Mutations in a minibinder against a Bacteroidota cupin domain-containing protein

Target, a cupin domain-containing protein from Bacteroidota: MRNLILTIGLFTTLMSGTAYAQQSGVTRTDLQRHTIEAAGYETIQARIDLEPGTSVGMHSHPGEEVIYVLEGIFEYQLEGEDPVILKAGEVLFVPAGKNHSAKNIGAVKASELATYIVRKDKPLLLFKK

Starting minibinder, 71 residues: DLQRLLPGEDPATVRAFRREADRLIAEYRAAGGEAGEDELNERGEKLFARYFPGIAHNDQLFVNVMHELLQ

In silico complex, binder last:
């Protein structure tokens, strides 16, 4: 929630709500959001952090996603394509509406900077069955 | 094991969410799935936020929760 609780994390057996995000293994940090000149669209940036072995299941966005890998090793699966493995400094373009998933296949936390160019009136992530 | 994805949440709340989510998914499946996908996303997201307002911003977690429910 508030990142002032963030990380301090007591150190004991208390395993509070702070540990909740760590156990789920997926953390989203919203960075910025702006309306852009293309009517009905916005740009959103977020940092997505995955603990080792953690994934985000198949989903799409109502617009394009540009990914810059900040740390660790991701495997990205775009539906109908071979998976790609990307490391820090590498990039991926996800076309509008393209179903994809992401997995941390490394031994340490993996982080990506996700930049979205998406419809304002739709949910950012649309899960895929 | 939905609780595994939501370890800090009250088990009774998770069970109540699960029951309502299961009904929503049953409606989706009865409608043939494909035709109701956008509605399932929208209603699922609203349901998730109603039960877990403190983590509703975590869209990636929501995706994983829905995938767990649809298994």
């Amino acid at each position: 929630m508030r990142n002032l609780i963030l990380t301090i994390g007591l150190f004991t057996t208390l395993m509070s709500g702070t540990a909740y995000a760590q156990q789920s293994g997926v953390t989203r940090t919203d960075l910025q959001r702006h309306t852009i000149e293309a009517a009905g669209y916005e740009t959103i940036q977020a940092r997505i952090d995955l603990e080792p072995g953690t994934s985000v299941g198949m989903h799409s966005h109502p617009g394009e996603e540009v990914i810059y890998v900040l740390e660790g090793i991701f495997e990205y699966q775009l539906e109908g394509e071979d998976p790609v493995i990307l490391k820090a400094g590498e990039v991926l373009f996800v076309p509008a509406g393209k179903n994809h998933s992401a997995k941390n296949i490394g031994a340490v936390k993996a982080s990506e900077l996700a930049t979205y160019i998406v419809r304002k009136d739709k949910p950012l992530l649309l899960f895929k069955k | 094991d939905l609780q595994r994805l939501l370890p800090g949440e009250d088990p009774a709340t998770v069970r109540a969410f699960r029951r309502e989510a299961d009904r929503l998914i049953a409606e989706y499946r009865a409608a043939g799935g494909e035709a109701g996908e956008d509605e399932l996303n929208e209603r699922g997201e609203k349901l998730f936020a109603r039960y877990f307002p403190g983590i509703a911003h975590n869209d990636q977690l929501f995706v994983n929760v829905m995938h767990e429910l649809l298994q």

The site consisted mainly of target Val26 and Arg28, the Ser55 to His59 segment, and the C-terminal loop from Pro123 to Lys129. Binder helix 3 reached all three regions, while helix 2 lay against the C-terminal loop. All structures and binding outcomes reported here came from computation rather than experiment. Each variant was made from, and compared with, the best design up to that point, called the working design.

1. Binding after Gln60Glu was predicted to be stronger. In helix 3, glutamate kept the glutamine's packing against target Val26, Ile48, Val56 and Leu125 and added a salt bridge to Arg28. Supplying a complementary charge without changing side-chain length probably explained the gain, and Glu60 entered the working design.

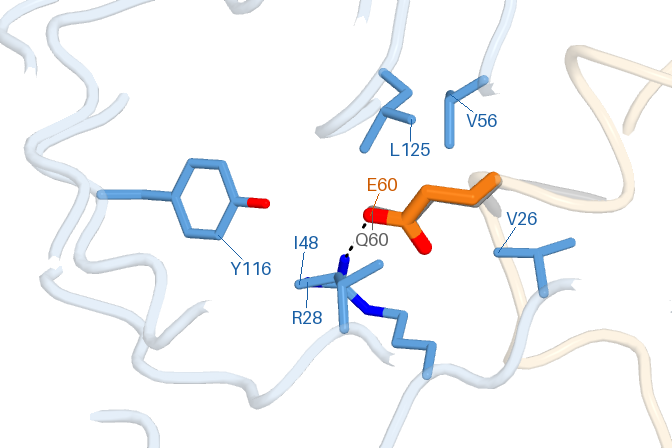
Gln60Glu, with the old side chain in gray, the new one in orange, and target residues including Val26, Arg28 and Leu125 in blue. In every panel, a dashed line is a polar contact in that particular model; the description keeps to bonds found in a majority of the models.

2. Variant His67Asn had lower computed affinity than the working design and was dropped. The helix 3 histidine had rested on target Gly57 and Met58 and hydrogen-bonded to the backbones of Met58 and Lys128. The smaller asparagine retained only the Met58 bond, so it no longer linked the two target loops. Binder Asn41 also lost its backbone bond to target Phe127, and new helix 2 contacts apparently did not compensate.

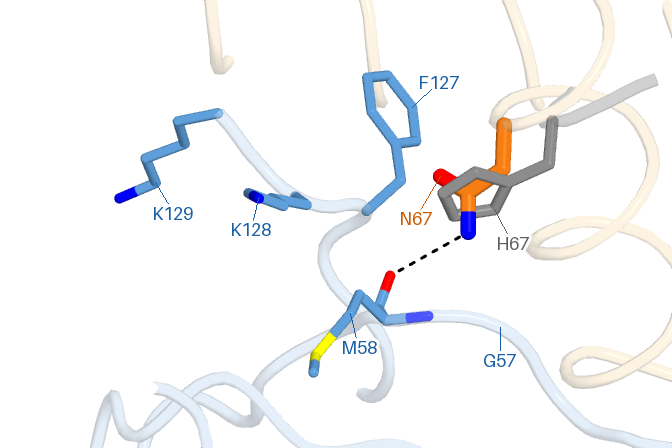
His67Asn beside target Gly57, Met58 and Lys128.

3. In the Asn41Glu, His57Asn and Asp59Pro variant, predicted recognition of the target was far poorer, and no reliable complex emerged. Binder Asn41 had hydrogen-bonded to the target Phe127 backbone, whereas binder His57 had only grazed the surface and Asp59 had touched target Leu125. Glutamate lacks the amide's hydrogen-bond donor, a possible cause, but the three mutations were not separated. None was kept.

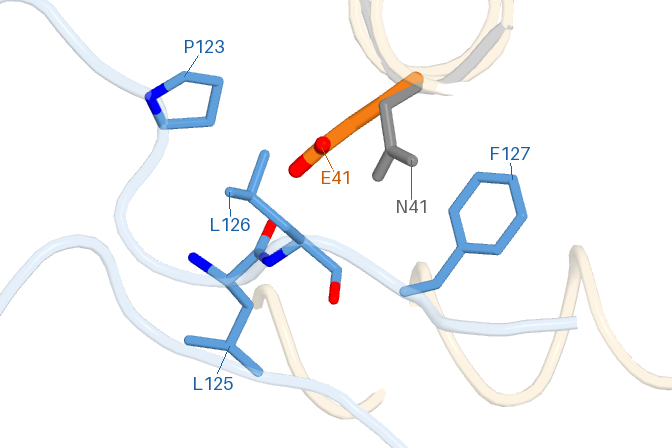
Asn41Glu overlaid on the earlier pose, near target Leu125, Leu126 and Phe127.

4. Together, Glu60Asp and Val63Glu were expected to make the binder hold the target far less tightly, and were discarded. No dependable placement was found, so only the old contacts offered clues. Aspartate may have been too short to preserve the contacts of Glu60, while Val63Glu put a charge where valine had nestled among target Gly57, His59, Leu125 and Phe127.

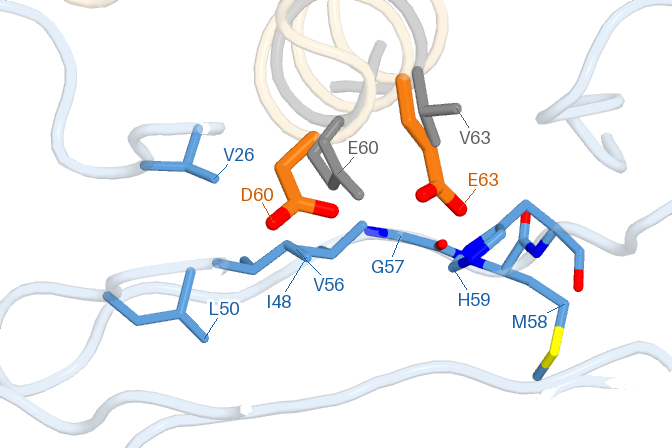
Glu60Asp and Val63Glu overlaid on the earlier pose, near target Val26, Val56, Gly57 and His59.

5. With Leu40Ile, Asn41Leu and Asp59Glu, the modelled complex seemed much more loosely bound, and its arrangement was uncertain. Binder Leu40 and Asn41 had both engaged target Phe127 from helix 2, and Asp59 had met target Leu125. A leucine side chain at position 41 could form no hydrogen bond, although the altered shapes at 40 and 59 may also have mattered. The working design was unchanged.

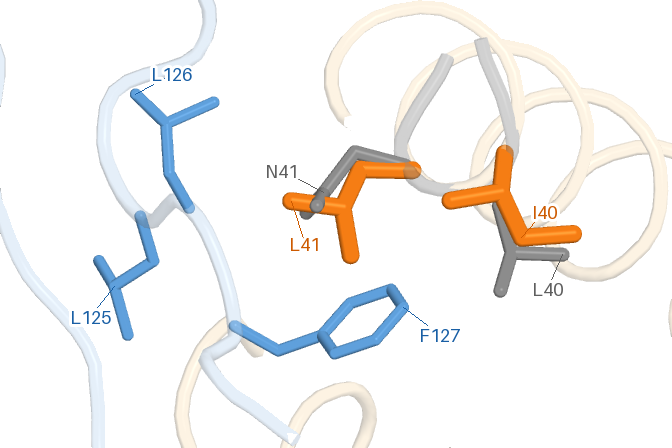
Leu40Ile and Asn41Leu superimposed on the earlier pose, with target Leu125, Leu126 and Phe127.

6. Predicted binding after Gly8Tyr was far weaker, with no well-defined complex, and glycine was retained. This binder loop residue had made no lasting target contact, so contacts did not explain the result. The loop may have needed glycine's backbone freedom or lacked room for an aromatic ring.

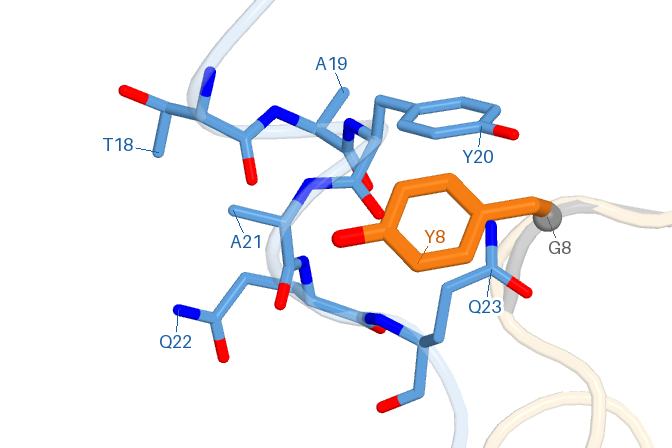
Gly8Tyr superimposed on the earlier pose, alongside target Thr18 to Gln23.

7. The Asn41Gln and Asp59Pro variant showed higher computed affinity and became the working design. Glutamine, one methylene longer, preserved the packing with target Leu126 and Phe127 and bonded to the backbone of Leu125 as well as Phe127. Pro59 added contact with target Arg28 and sat at the start of helix 3, where proline is often well accommodated. Either mutation, or both, could have produced the gain.

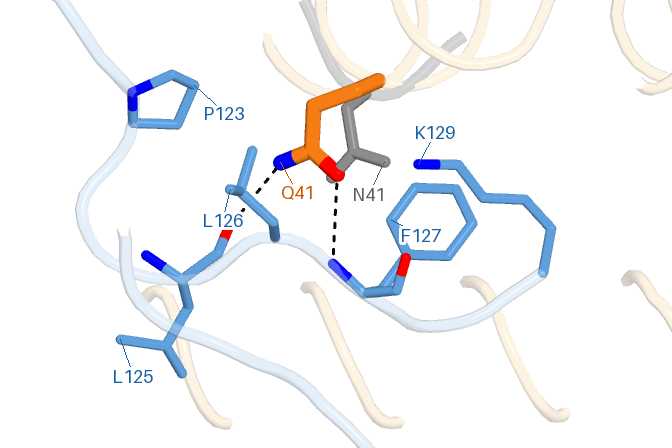
Asn41Gln next to target Leu125, Leu126 and Phe127.

8. In the Leu5Phe and Leu40Asp variant, modelled recognition was poorer, and neither mutation was adopted. Binder loop position 5 only brushed target Ser24 before and after. Aspartate at 40 gave up leucine's hydrophobic contact with target Phe127 for a marginal approach to Lys129, which made it the likelier cause.

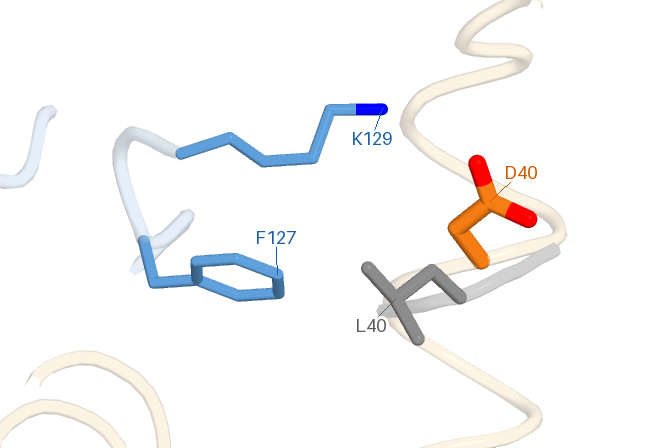
Leu40Asp with target Phe127 and Lys129.

9. Ala21Met, Gly44Ala and His67Asn were predicted to make the binder grip the target more tightly, and all three joined the working design. Met21 in helix 1 made no persistent target contact. Ala44 added a methyl group against target Phe127 and may also have steadied helix 2. His67 had by now only skimmed target Gly57, whereas Asn67 packed there and bonded to the Met58 backbone. Binder Asp38 also gained a salt bridge to target Lys122, and Gln41 a hydrogen bond to target Lys129. Since His67Asn alone had been unfavorable in variant 2, either its effect depended on context or the other mutations outweighed it.

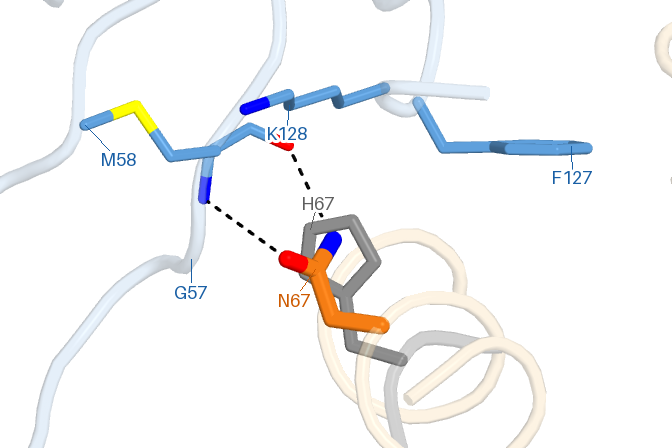
His67Asn among target Gly57, Met58, Phe127 and Lys128.

10. With Glu9Arg and Glu37Arg, the computed complex seemed more loosely bound, and the pair was set aside. Loop residue 9 lost a faint contact with target Gln23. In helix 2, Arg37 reached beyond target Lys129 to Leu126 and Phe127, bonding to the latter's backbone. However, binder Tyr28 and Ala44 lost their packing and Gln41 its bond to target Lys129, suggesting that the long arginine displaced more useful interactions.

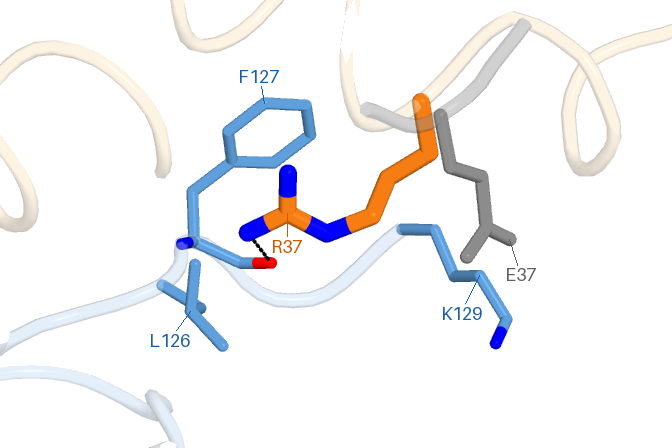
Glu37Arg beside target Leu126, Phe127 and Lys129.

11. Binding after Pro7Thr and Asp38Tyr was computed to be weaker, so neither was carried forward. Threonine lost the loop proline's contact with target Gln23. Tyr38 spread over target Lys122, Pro123 and Leu126 but sacrificed the Lys122 salt bridge, and binder Gln41 lost its bond to target Lys129. The extra packing apparently did not repay these losses.

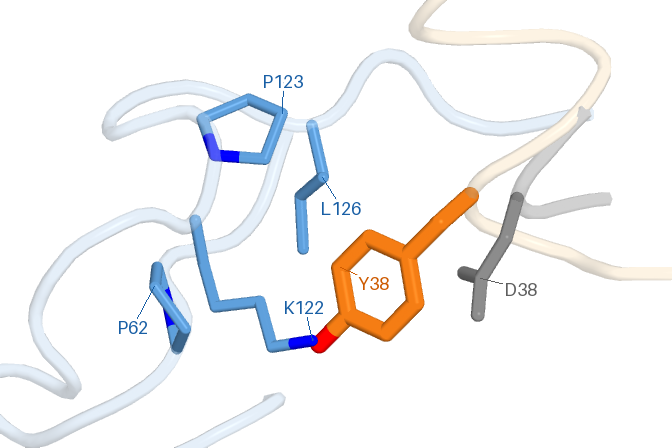
Asp38Tyr near target Lys122, Pro123 and Leu126.

12. The Glu37Asp, Gln41Asn and Phe62Trp variant had far lower predicted affinity and was rejected. Asp37 no longer reached target Lys129, and Asn41 made none of the glutamine's hydrogen bonds. The bulkier Trp62 still met target Phe127, but the binder shifted and lost contacts at Tyr28, Glu45 and His57. Shorter reach on helix 2 and crowding on helix 3 were both plausible causes.

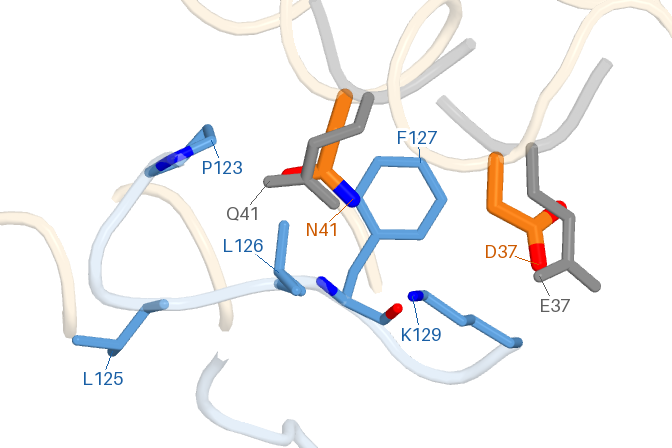
Gln41Asn and Glu37Asp with target Leu125, Phe127 and Lys129.

13. In the Tyr28Asp and Asn58Phe variant, recognition was predicted to be poorer, and the working design stood. Asp28 in helix 1 replaced packing on target Lys129 with a salt bridge. In the loop before helix 3, Phe58 touched target Ala21 but gave up the asparagine's contact with Tyr20 and bond to the Val26 backbone. An exposed ion pair may have been worth less than the interactions removed.

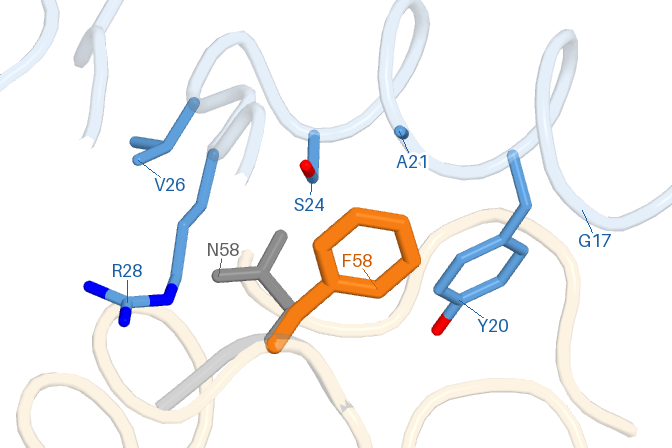
Asn58Phe near target Tyr20, Ala21 and Val26.

14. Gln41Leu, Glu45Phe and Val63Arg were expected to loosen the binder's hold greatly, and were not kept. No trustworthy bound arrangement was obtained. Leucine removed the amide that had bonded to the target backbone, phenylalanine added bulk beside target Pro123, and arginine put a long, charged chain in valine's compact site. Any of these could have disrupted the interface.

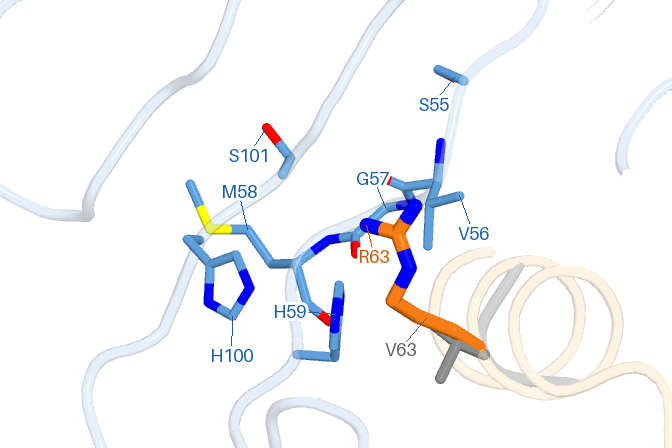
Val63Arg placed on the earlier pose, with target Ser55 to His59, His100 and Ser101.

15. With Glu37Arg and Met66Ser, the modelled complex seemed far more loosely bound, and the variant was dropped. Arg37 again bonded to the target Phe127 backbone. Ser66 in helix 3 still touched that residue but offered much less nonpolar surface than methionine, and binder Ala44 and Val63 lost contact with it. A weakened hydrophobic enclosure around the ring probably contributed.

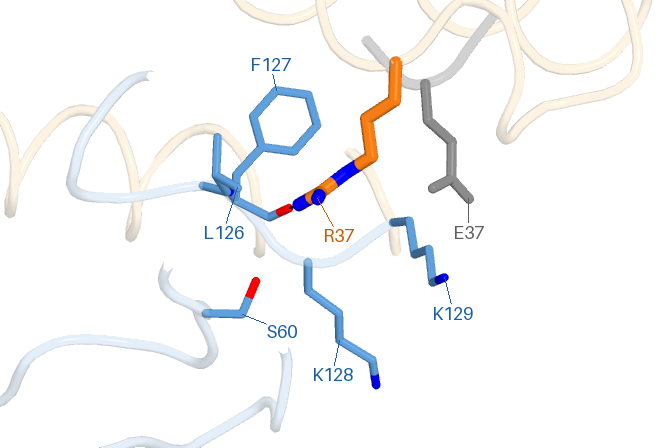
Glu37Arg alongside target Leu126 to Lys129.

16. Predicted binding after Pro7Gln, Glu9Asn and Ile55His was about the same, and the working design was retained. All three binder loop positions lost contact with target Gln23, and binder His57 left target Tyr20. This edge of the interface therefore appeared to contribute little.

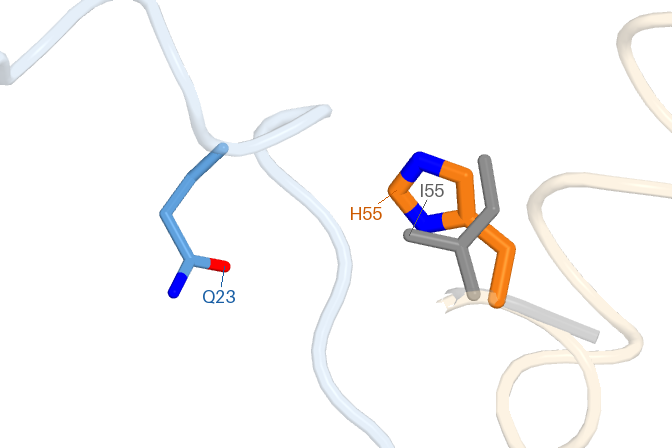
Ile55His with target Gln23.

17. The Glu9Gln, Leu40Val and Met66Gln variant had far lower computed affinity and was discarded. Position 9 lost only its light touch on target Gln23, a loss tolerated in variant 16. The shorter Val40 no longer reached target Phe127, Gln66 set a polar amide against it, and binder Ala44 lost contact with it too. Poorer burial of this ring was again the likely explanation.

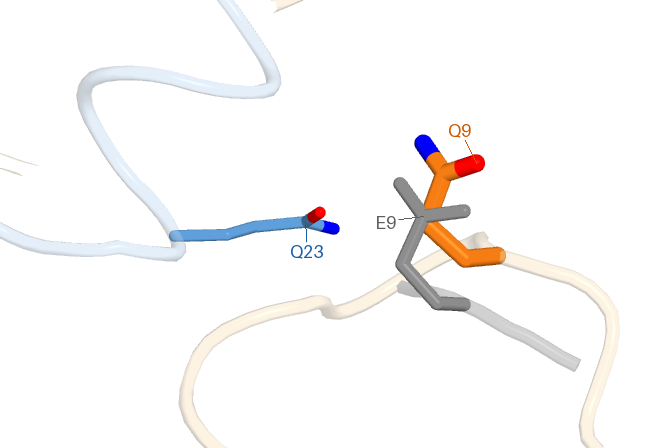
Glu9Gln with target Gln23.

18. In the Asp22Glu and Gln41Asn variant, modelled recognition was far poorer, and neither mutation was kept. Position 22 in helix 1 stayed off the interface. Asn41 still packed on target Leu126 and Phe127 and bonded to Lys129, but the backbone bonds to Leu125 and Phe127 disappeared, as did contacts from binder Glu45 and His57. This pointed to glutamine's extra reach, although an indirect effect of Asp22Glu was not excluded.

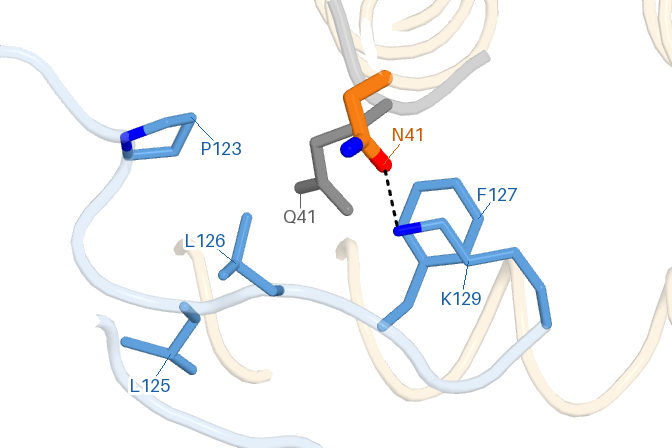
Gln41Asn beside target Leu125, Leu126, Phe127 and Lys129.

The best design overall was variant 9, which carried Ala21Met, Asn41Gln, Gly44Ala, Asp59Pro, Gln60Glu and His67Asn. It was predicted to bind far better than the starting design, with a confidently modelled interface.

Final sequence: DLQRLLPGEDPATVRAFRREMDRLIAEYRAAGGEAGEDELQERAEKLFARYFPGIAHNPELFVNVMNELLQ

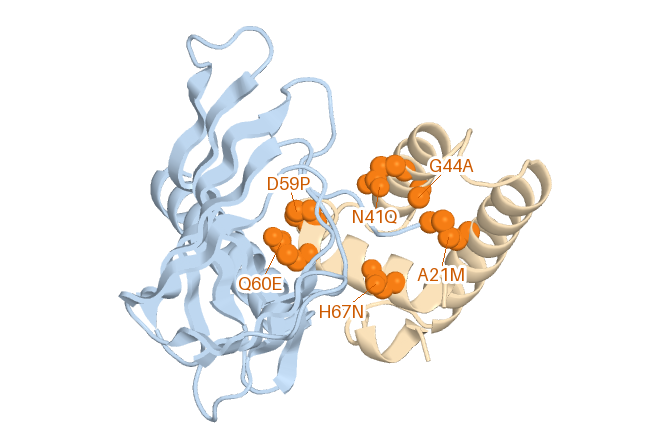
The final complex, with the target in pale blue, the binder in pale orange and side chains that differ from the start as orange spheres.

The predictions favored a binder that enclosed target Phe127 in nonpolar side chains, supplied by Leu40, Ala44, Phe62, Val63, Met66 and Leu70. Around this core they favored amides that bonded to target backbone: glutamine at binder position 41 for target Leu125 and Phe127, and asparagines at 58, 64 and, in the final context, 67 for target Val26 and the Ser55 to Met58 stretch. Glutamate at 60, facing target Arg28, was the only gain traced to a single mutation. The favored design also paired Asp38 with target Lys122 and began helix 3 with Pro59.

The predictions disfavored tyrosine in place of binder Gly8. On the less certain evidence of combined mutations, they also disfavored shorter or polar residues at 40 and 66, a charge at 63, arginine at 37, and a shorter, acidic or nonpolar residue at 41. Added contacts did not improve predicted binding when they came at the expense of the Phe127 enclosure or the established backbone hydrogen bonds.